# Side-chain changes in a minibinder against an N-acetyltransferase domain

An arginine on one strand of the target met three separate parts of the starting binder: a connecting loop, the second helix and the C-terminal tail. The target was an N-acetyltransferase domain-containing protein, and the binder a helical minibinder of 63 residues.

Target sequence: MTILYQSQNILIREFIPEDKQLFALLFEDEEVTRYIPQRSTAQYLELFDSTIADYSKGPLGRWGIFDTHSRDFIGMYLTRHFEYVADQVEIGYVLAKKYWGKGIASEASSALIEYCFRNTDTNQVVAVTDLDNIGSQKVLEKAGLRRLNNLKRDEQELAYFMIERAY

Starting binder sequence: SISEEALRRLQPILESYIRKGLLSESELAIFLRRYAEAVAEGARLSFEEAQKYLRQLLREFSF

Co-folded model of the target and the binder:
Amino acid sequence: MTILYQSQNILIREFIPEDKQLFALLFEDEEVTRYIPQRSTAQYLELFDSTIADYSKGPLGRWGIFDTHSRDFIGMYLTRHFEYVADQVEIGYVLAKKYWGKGIASEASSALIEYCFRNTDTNQVVAVTDLDNIGSQKVLEKAGLRRLNNLKRDEQELAYFMIERAY
Amino acid sequence: SISEEALRRLQPILESYIRKGLLSESELAIFLRRYAEAVAEGARLSFEEAQKYLRQLLREFSF
């Protein structure tokens, strides 16, 4: 089990098999899933098993965010190769609603950006989010990503953000 | 069948995605299982429909 980041507020680590039900429960809240693909519970459990299996394959994956003191499950953070531009690494997050508005998403974003630059050869970390998802857009800006021209995915335009590696 | 031909036409794309790190082997296994299940339930997928299905699953694996 690898710890990616720890502060007085949050711990970011690999999921372990015992986290499977926590992972699935996160996605039962419609407010949490408003801007992500619709999935069944079985599909989330399948995704979780894939996540566990892939930790040995490289430095990117899905990571659990926990409260440092209570060890309560807060949400997850995603890092993966970006489909649309070679050599870019994509980040994204999902937090349980009770943890919104507390600066956690911005702190986790800054931590995972640093992680991506340290553990991959990428020069650009990116994120995409719905144009209506103002909260995520503000989180990304606060973490230092700048807005680019919108990304077109199928017939949908998405807000597209990027931060470059610093020396 | 049409769906089997569509999958054969997808294979170079899937191999490229694996090589580029856009799709893990575990994620490929999920795609192939779900594709086979859809066909077993009666889906008849053209190459274009199979490509769309792959893009939808990649979005699931991305976010």

That arginine, R80, belonged to a site that also offered an acidic helix face (E46, D54) and hydrophobic strand residues (M76, L78, V94). All structures and outcomes were computed by prediction, and none was measured. Each design was made from and compared with the reference, the best design up to that point.

## R59L

Following R59L, the target was predicted to be bound better than by the starting design. In the binder's third helix, R59 had lain against the target's R153, bringing two positive charges together. Leucine removed this pairing, a plausible source of the gain, and its backbone hydrogen-bonded to the target's R80. The binder also shifted, and its E27 exchanged a salt bridge with R80 for one with R62. This design became the reference.

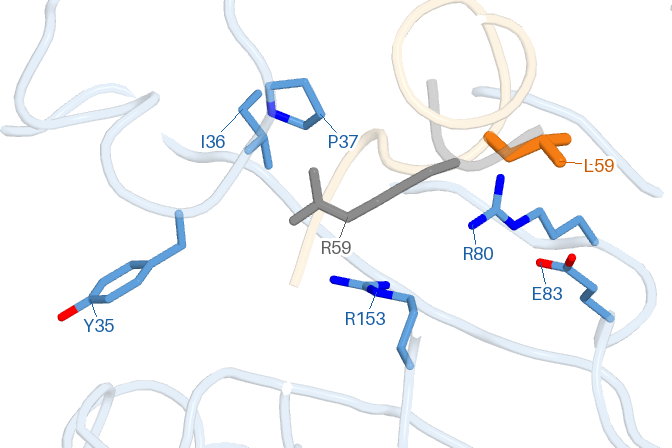
R59L, with the old side chain in gray, the new one in orange and target residues, including R80 and R153, in blue. Only one of the repeated predictions is pictured each time, with dashes for its possible hydrogen bonds; the text goes by what most predictions agree on, which may be fewer bonds.

## L59R and S62G

Upon L59R and S62G, the complex was predicted to form less readily. Arginine again lay against the target's R153, while glycine in the tail gave up serine's packing against the target's G92 and Y93, and the binder moved. Renewed repulsion or a looser tail could have been responsible, and neither change was kept.

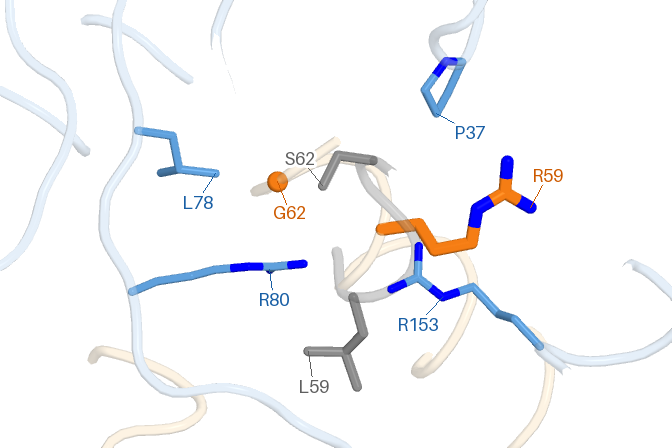
L59R and S62G near target residues L78, R80 and R153, with the old binder superimposed on the new pose.

## L58E

Predicted affinity fell steeply from the reference with L58E. In the third helix, L58 had only grazed the target's R39, L47, R62 and R80, yet the variant could not be placed reliably. Such light contacts did not explain the loss, although leucine may have supported the binder's own fold.

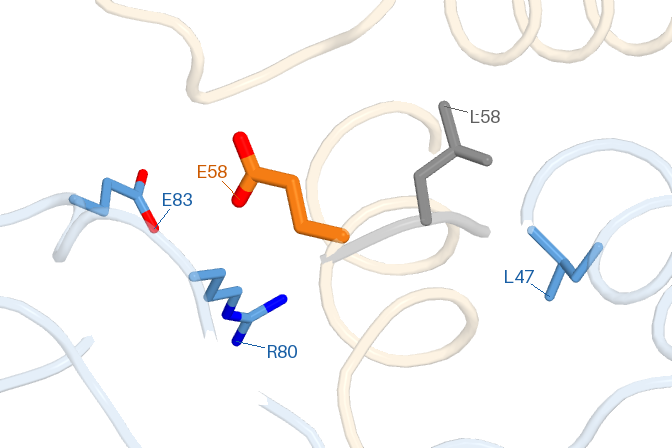
L58E superimposed on the earlier pose, near target residues L47, R80 and E83.

## Q56M and L57Y

Together, Q56M and L57Y were predicted to disfavor complex formation strongly. Both original residues had hydrogen-bonded through their backbones to the target's R39, with Q56 resting against P37 and L57 against Q43. No dependable binding arrangement emerged for the variant, and the loss could not be assigned to either change.

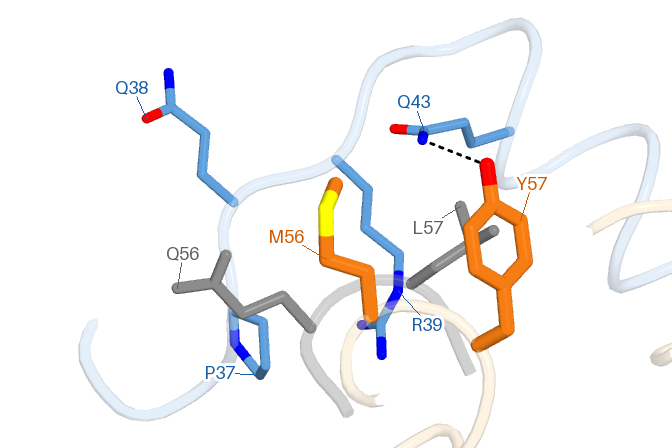
Q56M and L57Y beside target residues P37, R39 and Q43.

## S24A

With S24A, the target was expected to be bound far more weakly than by the reference. S24, in the loop before the second helix, had hydrogen-bonded to the target's D54. Alanine lacks the necessary hydroxyl, and the binder's placement became uncertain, suggesting that this small polar contact helped to anchor it.

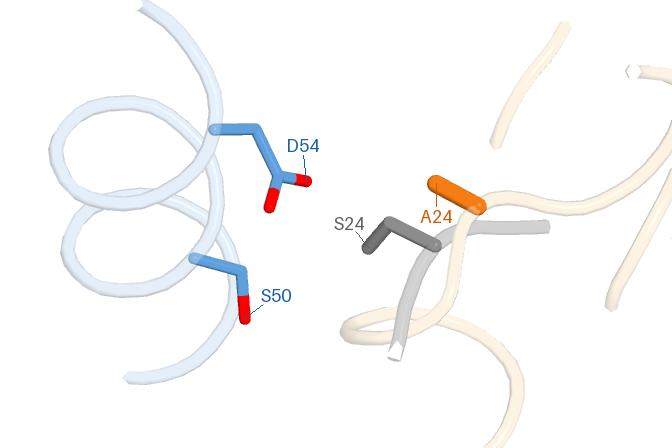
S24A beside target residues S50 and D54.

## F61Q

After F61Q, the modelled complex formed less readily. In the tail, F61 had lain against the target's R62, whereas glutamine met I36, and the binder's Q56 and L57 lost their packing against P37 and Q43. An aromatic ring probably suited this partly hydrophobic region better than a polar amide, and F61 was retained.

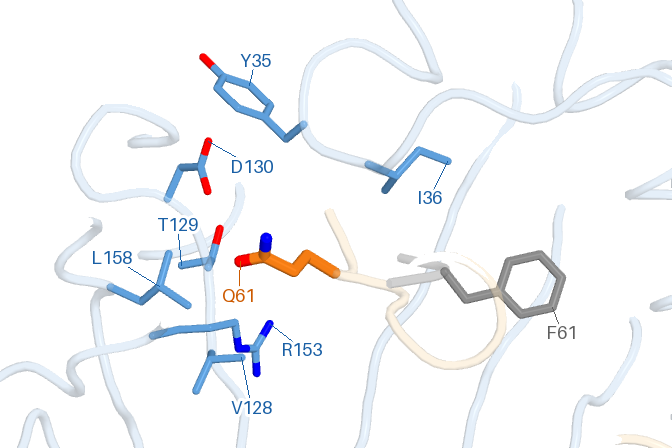
F61Q with target residues including Y35, I36 and V128, the old binder overlaid on the new pose.

## L59S

Computed affinity declined with L59S. Serine preserved the backbone hydrogen bond to the target's R80 and touched P37, but the binder's L22, Q56 and L57 each lost packing. Since serine is also uncharged, leucine appeared to offer more than relief from repulsion, perhaps through its nonpolar bulk or its greater preference for a helix.

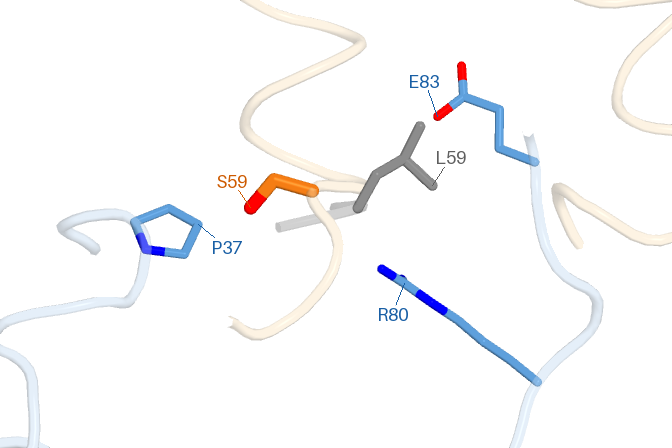
L59S among target residues P37, R80 and E83.

## K20R and F63V

K20R with F63V was predicted to favor complex formation. In the first helix, K20 had scarcely reached the target's H81, whereas arginine hydrogen-bonded to the backbone of E83. At the C-terminus, F63 had rested against the target's T129 and S136. The smaller valine kept these contacts, added G92, Y93 and L140, and hydrogen-bonded through its backbone to T129, N133, S136 and the backbone of V128.

The binder's F61 also gained packing against the target's I36, G92 and Y93. A more closely seated tail, the new arginine contact or both may have produced the gain. Both changes entered the new reference.

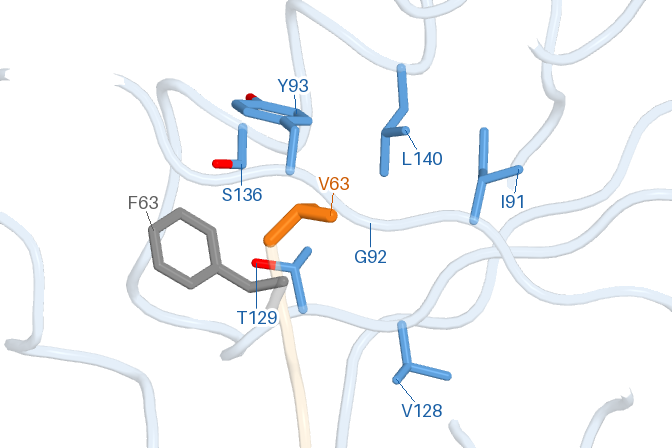
F63V among target residues including G92, Y93, V128, T129 and S136.

## L59R

Following L59R alone, the target was predicted to be bound far worse than by the reference. Leucine's backbone hydrogen bond to the target's R80 disappeared, and arginine again approached R153. A new salt bridge with the target's D154 apparently could not offset the lost bond and the neighboring positive charge.

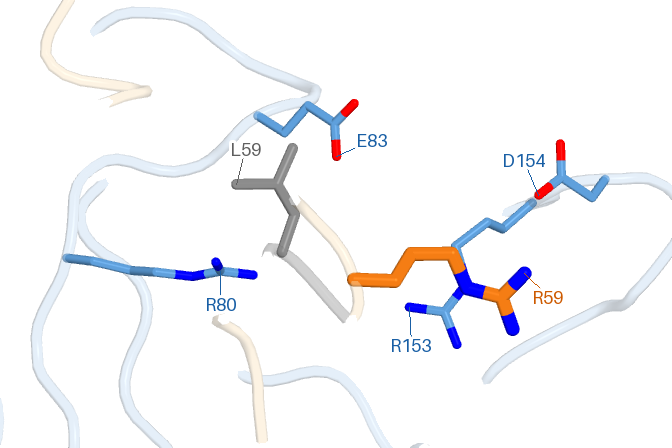
L59R near target residues R80, R153 and D154.

## L58K and V63I

Upon L58K and V63I, the modelled complex formed much less readily. Lysine, like the leucine before it, made only glancing contact, now with the target's E83. Isoleucine lay against the target's M76, L78, G92, Y93 and V94, exchanging valine's backbone hydrogen bonds for one to R39. The binder shifted, and its R20, Q56 and L57 lost hydrogen bonds as well. Either change could have driven this rearrangement, and both were discarded.

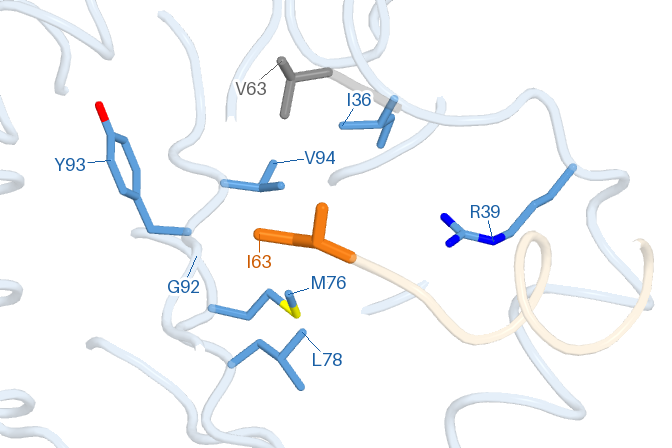
V63I with target residues including R39, M76, L78 and V94, the old binder overlaid on the new pose.

## R34N

Predicted affinity improved on the reference with R34N. In the second helix, R34 had formed a salt bridge with the target's E46, whereas the shorter asparagine hydrogen-bonded to both Q43 and E46. The binder's I30 gained packing against L47, its Q56 regained P37, and its L58 backbone bonded to R80. With the adjacent R33 available to pair with E46, a compact neutral residue may have allowed a closer fit. R34N was carried into the new reference.

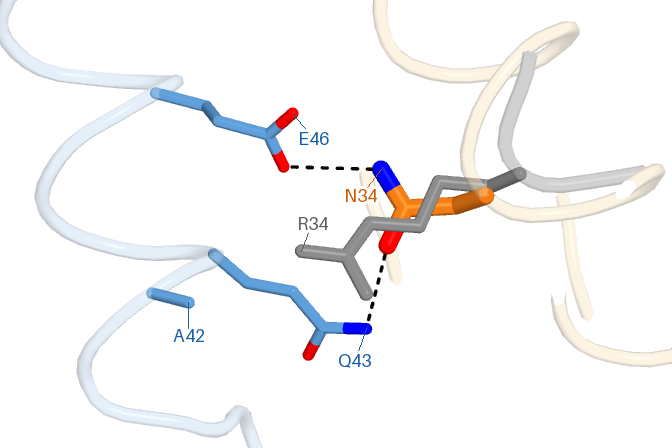
R34N beside target residues A42, Q43 and E46.

## L57W and L59W

L57W and L59W were expected to disfavor complex formation heavily. W57 kept the backbone bond to the target's R39 but lost leucine's packing against Q43. W59 spread over the target's P37, R153, Q156 and L158, giving up the bond to R80, and the binder's I30 parted from L47. The large rings may have added local contact at the expense of the wider fit, though their effects were not separated.

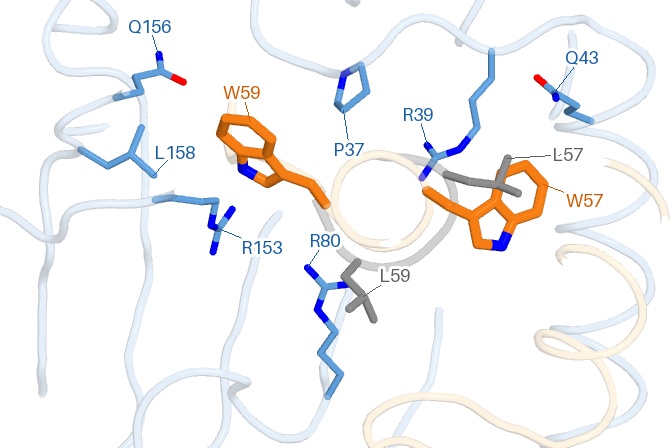
L57W and L59W among target residues including P37, R39, Q43 and R153.

## L57F

With L57F, the target was predicted to be held far more weakly. The backbone bond to the target's R39 survived, but packing against Q43 did not. The binder's N34 also lost Q43, its I30 lost L47, and its R55 lost a salt bridge with E83. An aromatic ring here seemed sufficient to unsettle both contacting helices.

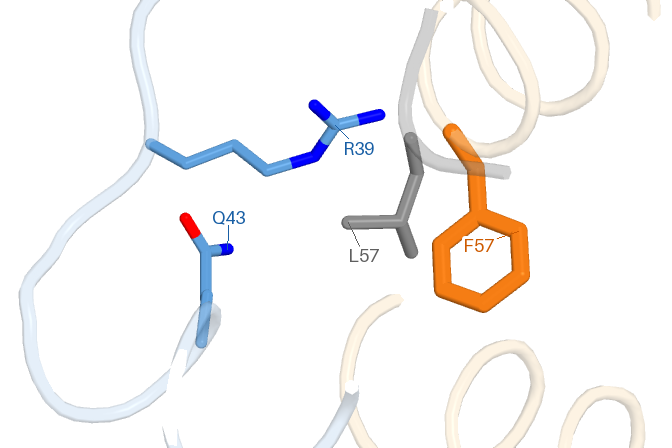
L57F beside target residues R39 and Q43.

## L57Q

After L57Q, the complex was computed to form far less readily. Glutamine kept the backbone bond to the target's R39 and replaced packing against Q43 with a hydrogen bond, while the binder's N34 and I30 again lost Q43 and L47. Because polar and aromatic replacements shared these losses, the position probably depended on both the shape and the nonpolar character of leucine.

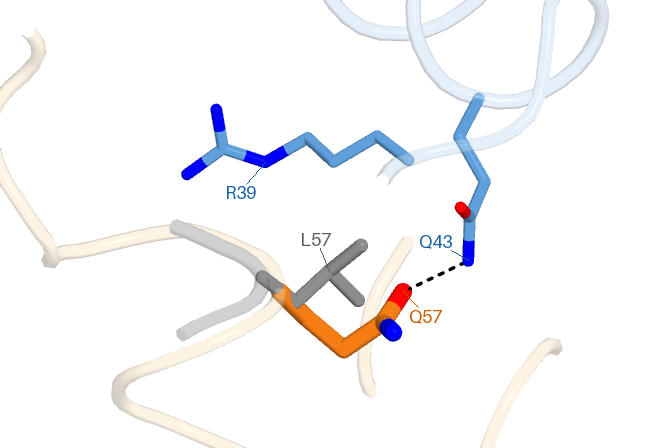
L57Q beside target residues R39 and Q43.

## E27H

Expected affinity dropped sharply with E27H. In the second helix, E27 had formed a salt bridge with the target's R62 despite lying near the similarly charged D54. Histidine, mostly uncharged at neutral pH, left the binder without a reliable placement. The salt bridge thus seemed to outweigh any repulsion from D54.

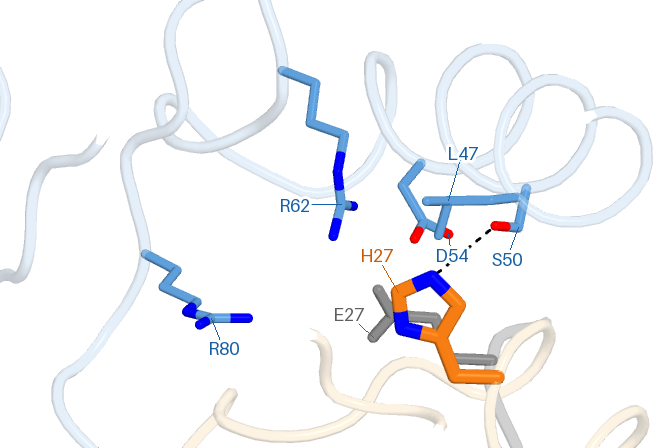
E27H near target residues D54, R62 and R80.

## G21I and I30A

G21I with I30A was predicted to disfavor complex formation greatly. The binder's loop residue G21 had only brushed the target's H81, while I30 had covered E46 and L47. Isoleucine may have strained the loop, or alanine removed useful packing, but the variant's structure was too uncertain to show either. Neither change was kept.

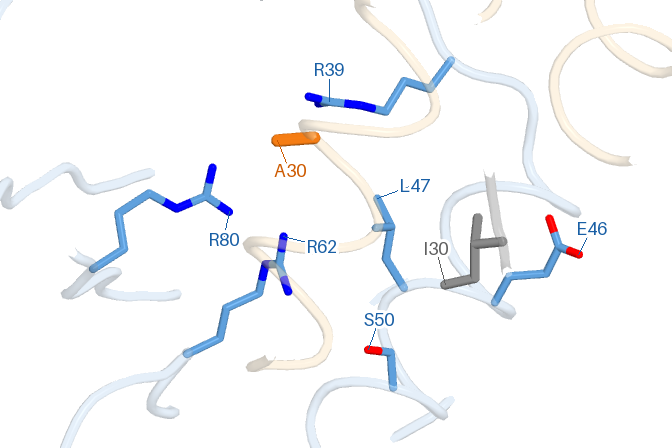
I30A superimposed on the earlier pose, near target residues E46, L47 and S50.

## The best design and the preferences of the site

The best design combined K20R, R34N, R59L and F63V. It was predicted to bind far better than the starting design, and its interface was modelled with confidence.

Its sequence was: SISEEALRRLQPILESYIRRGLLSESELAIFLRNYAEAVAEGARLSFEEAQKYLRQLLLEFSV

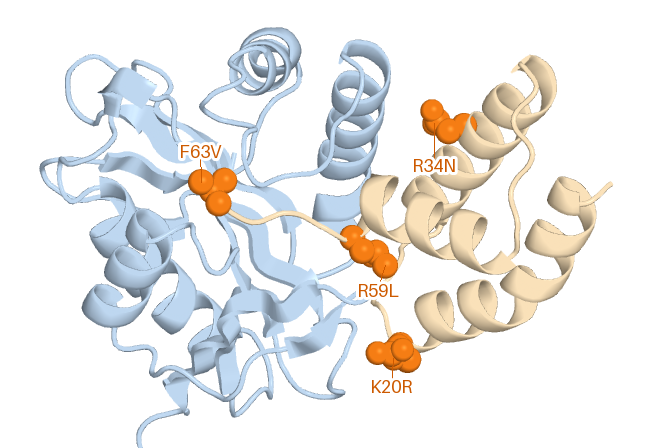
The whole final complex, with the target in pale blue, the binder in pale orange and side chains that differ from the start as orange spheres.

Against the target's acidic helix, the predictions favored small hydrogen-bonding side chains on the binder: S24 for D54, and N34 for Q43 and E46. They also favored an acidic residue at position 27 to pair with the target's R62. The binder's S26, I30 and R33 completed this face with hydrogen bonds, packing and a salt bridge, though none was tested alone.

In the third helix, whose backbone engaged the target's R39 and R80, the predictions favored leucine at positions 57, 58 and 59. In the tail they preferred aromatic F61, which finally lay among the target's F27, I36, M76, L78 and V94. Compact V63, which ended against the target's Y93 and S136, and R20, which reached the backbone of E83, were supported only as a pair.

The predictions argued against a positive charge at binder position 59 beside the target's R153, aromatic or polar residues at 57, an acidic residue at 58, and loss of the hydroxyl at 24 or the carboxylate at 27. A new local contact often brought no predicted benefit when established contacts elsewhere were lost with it.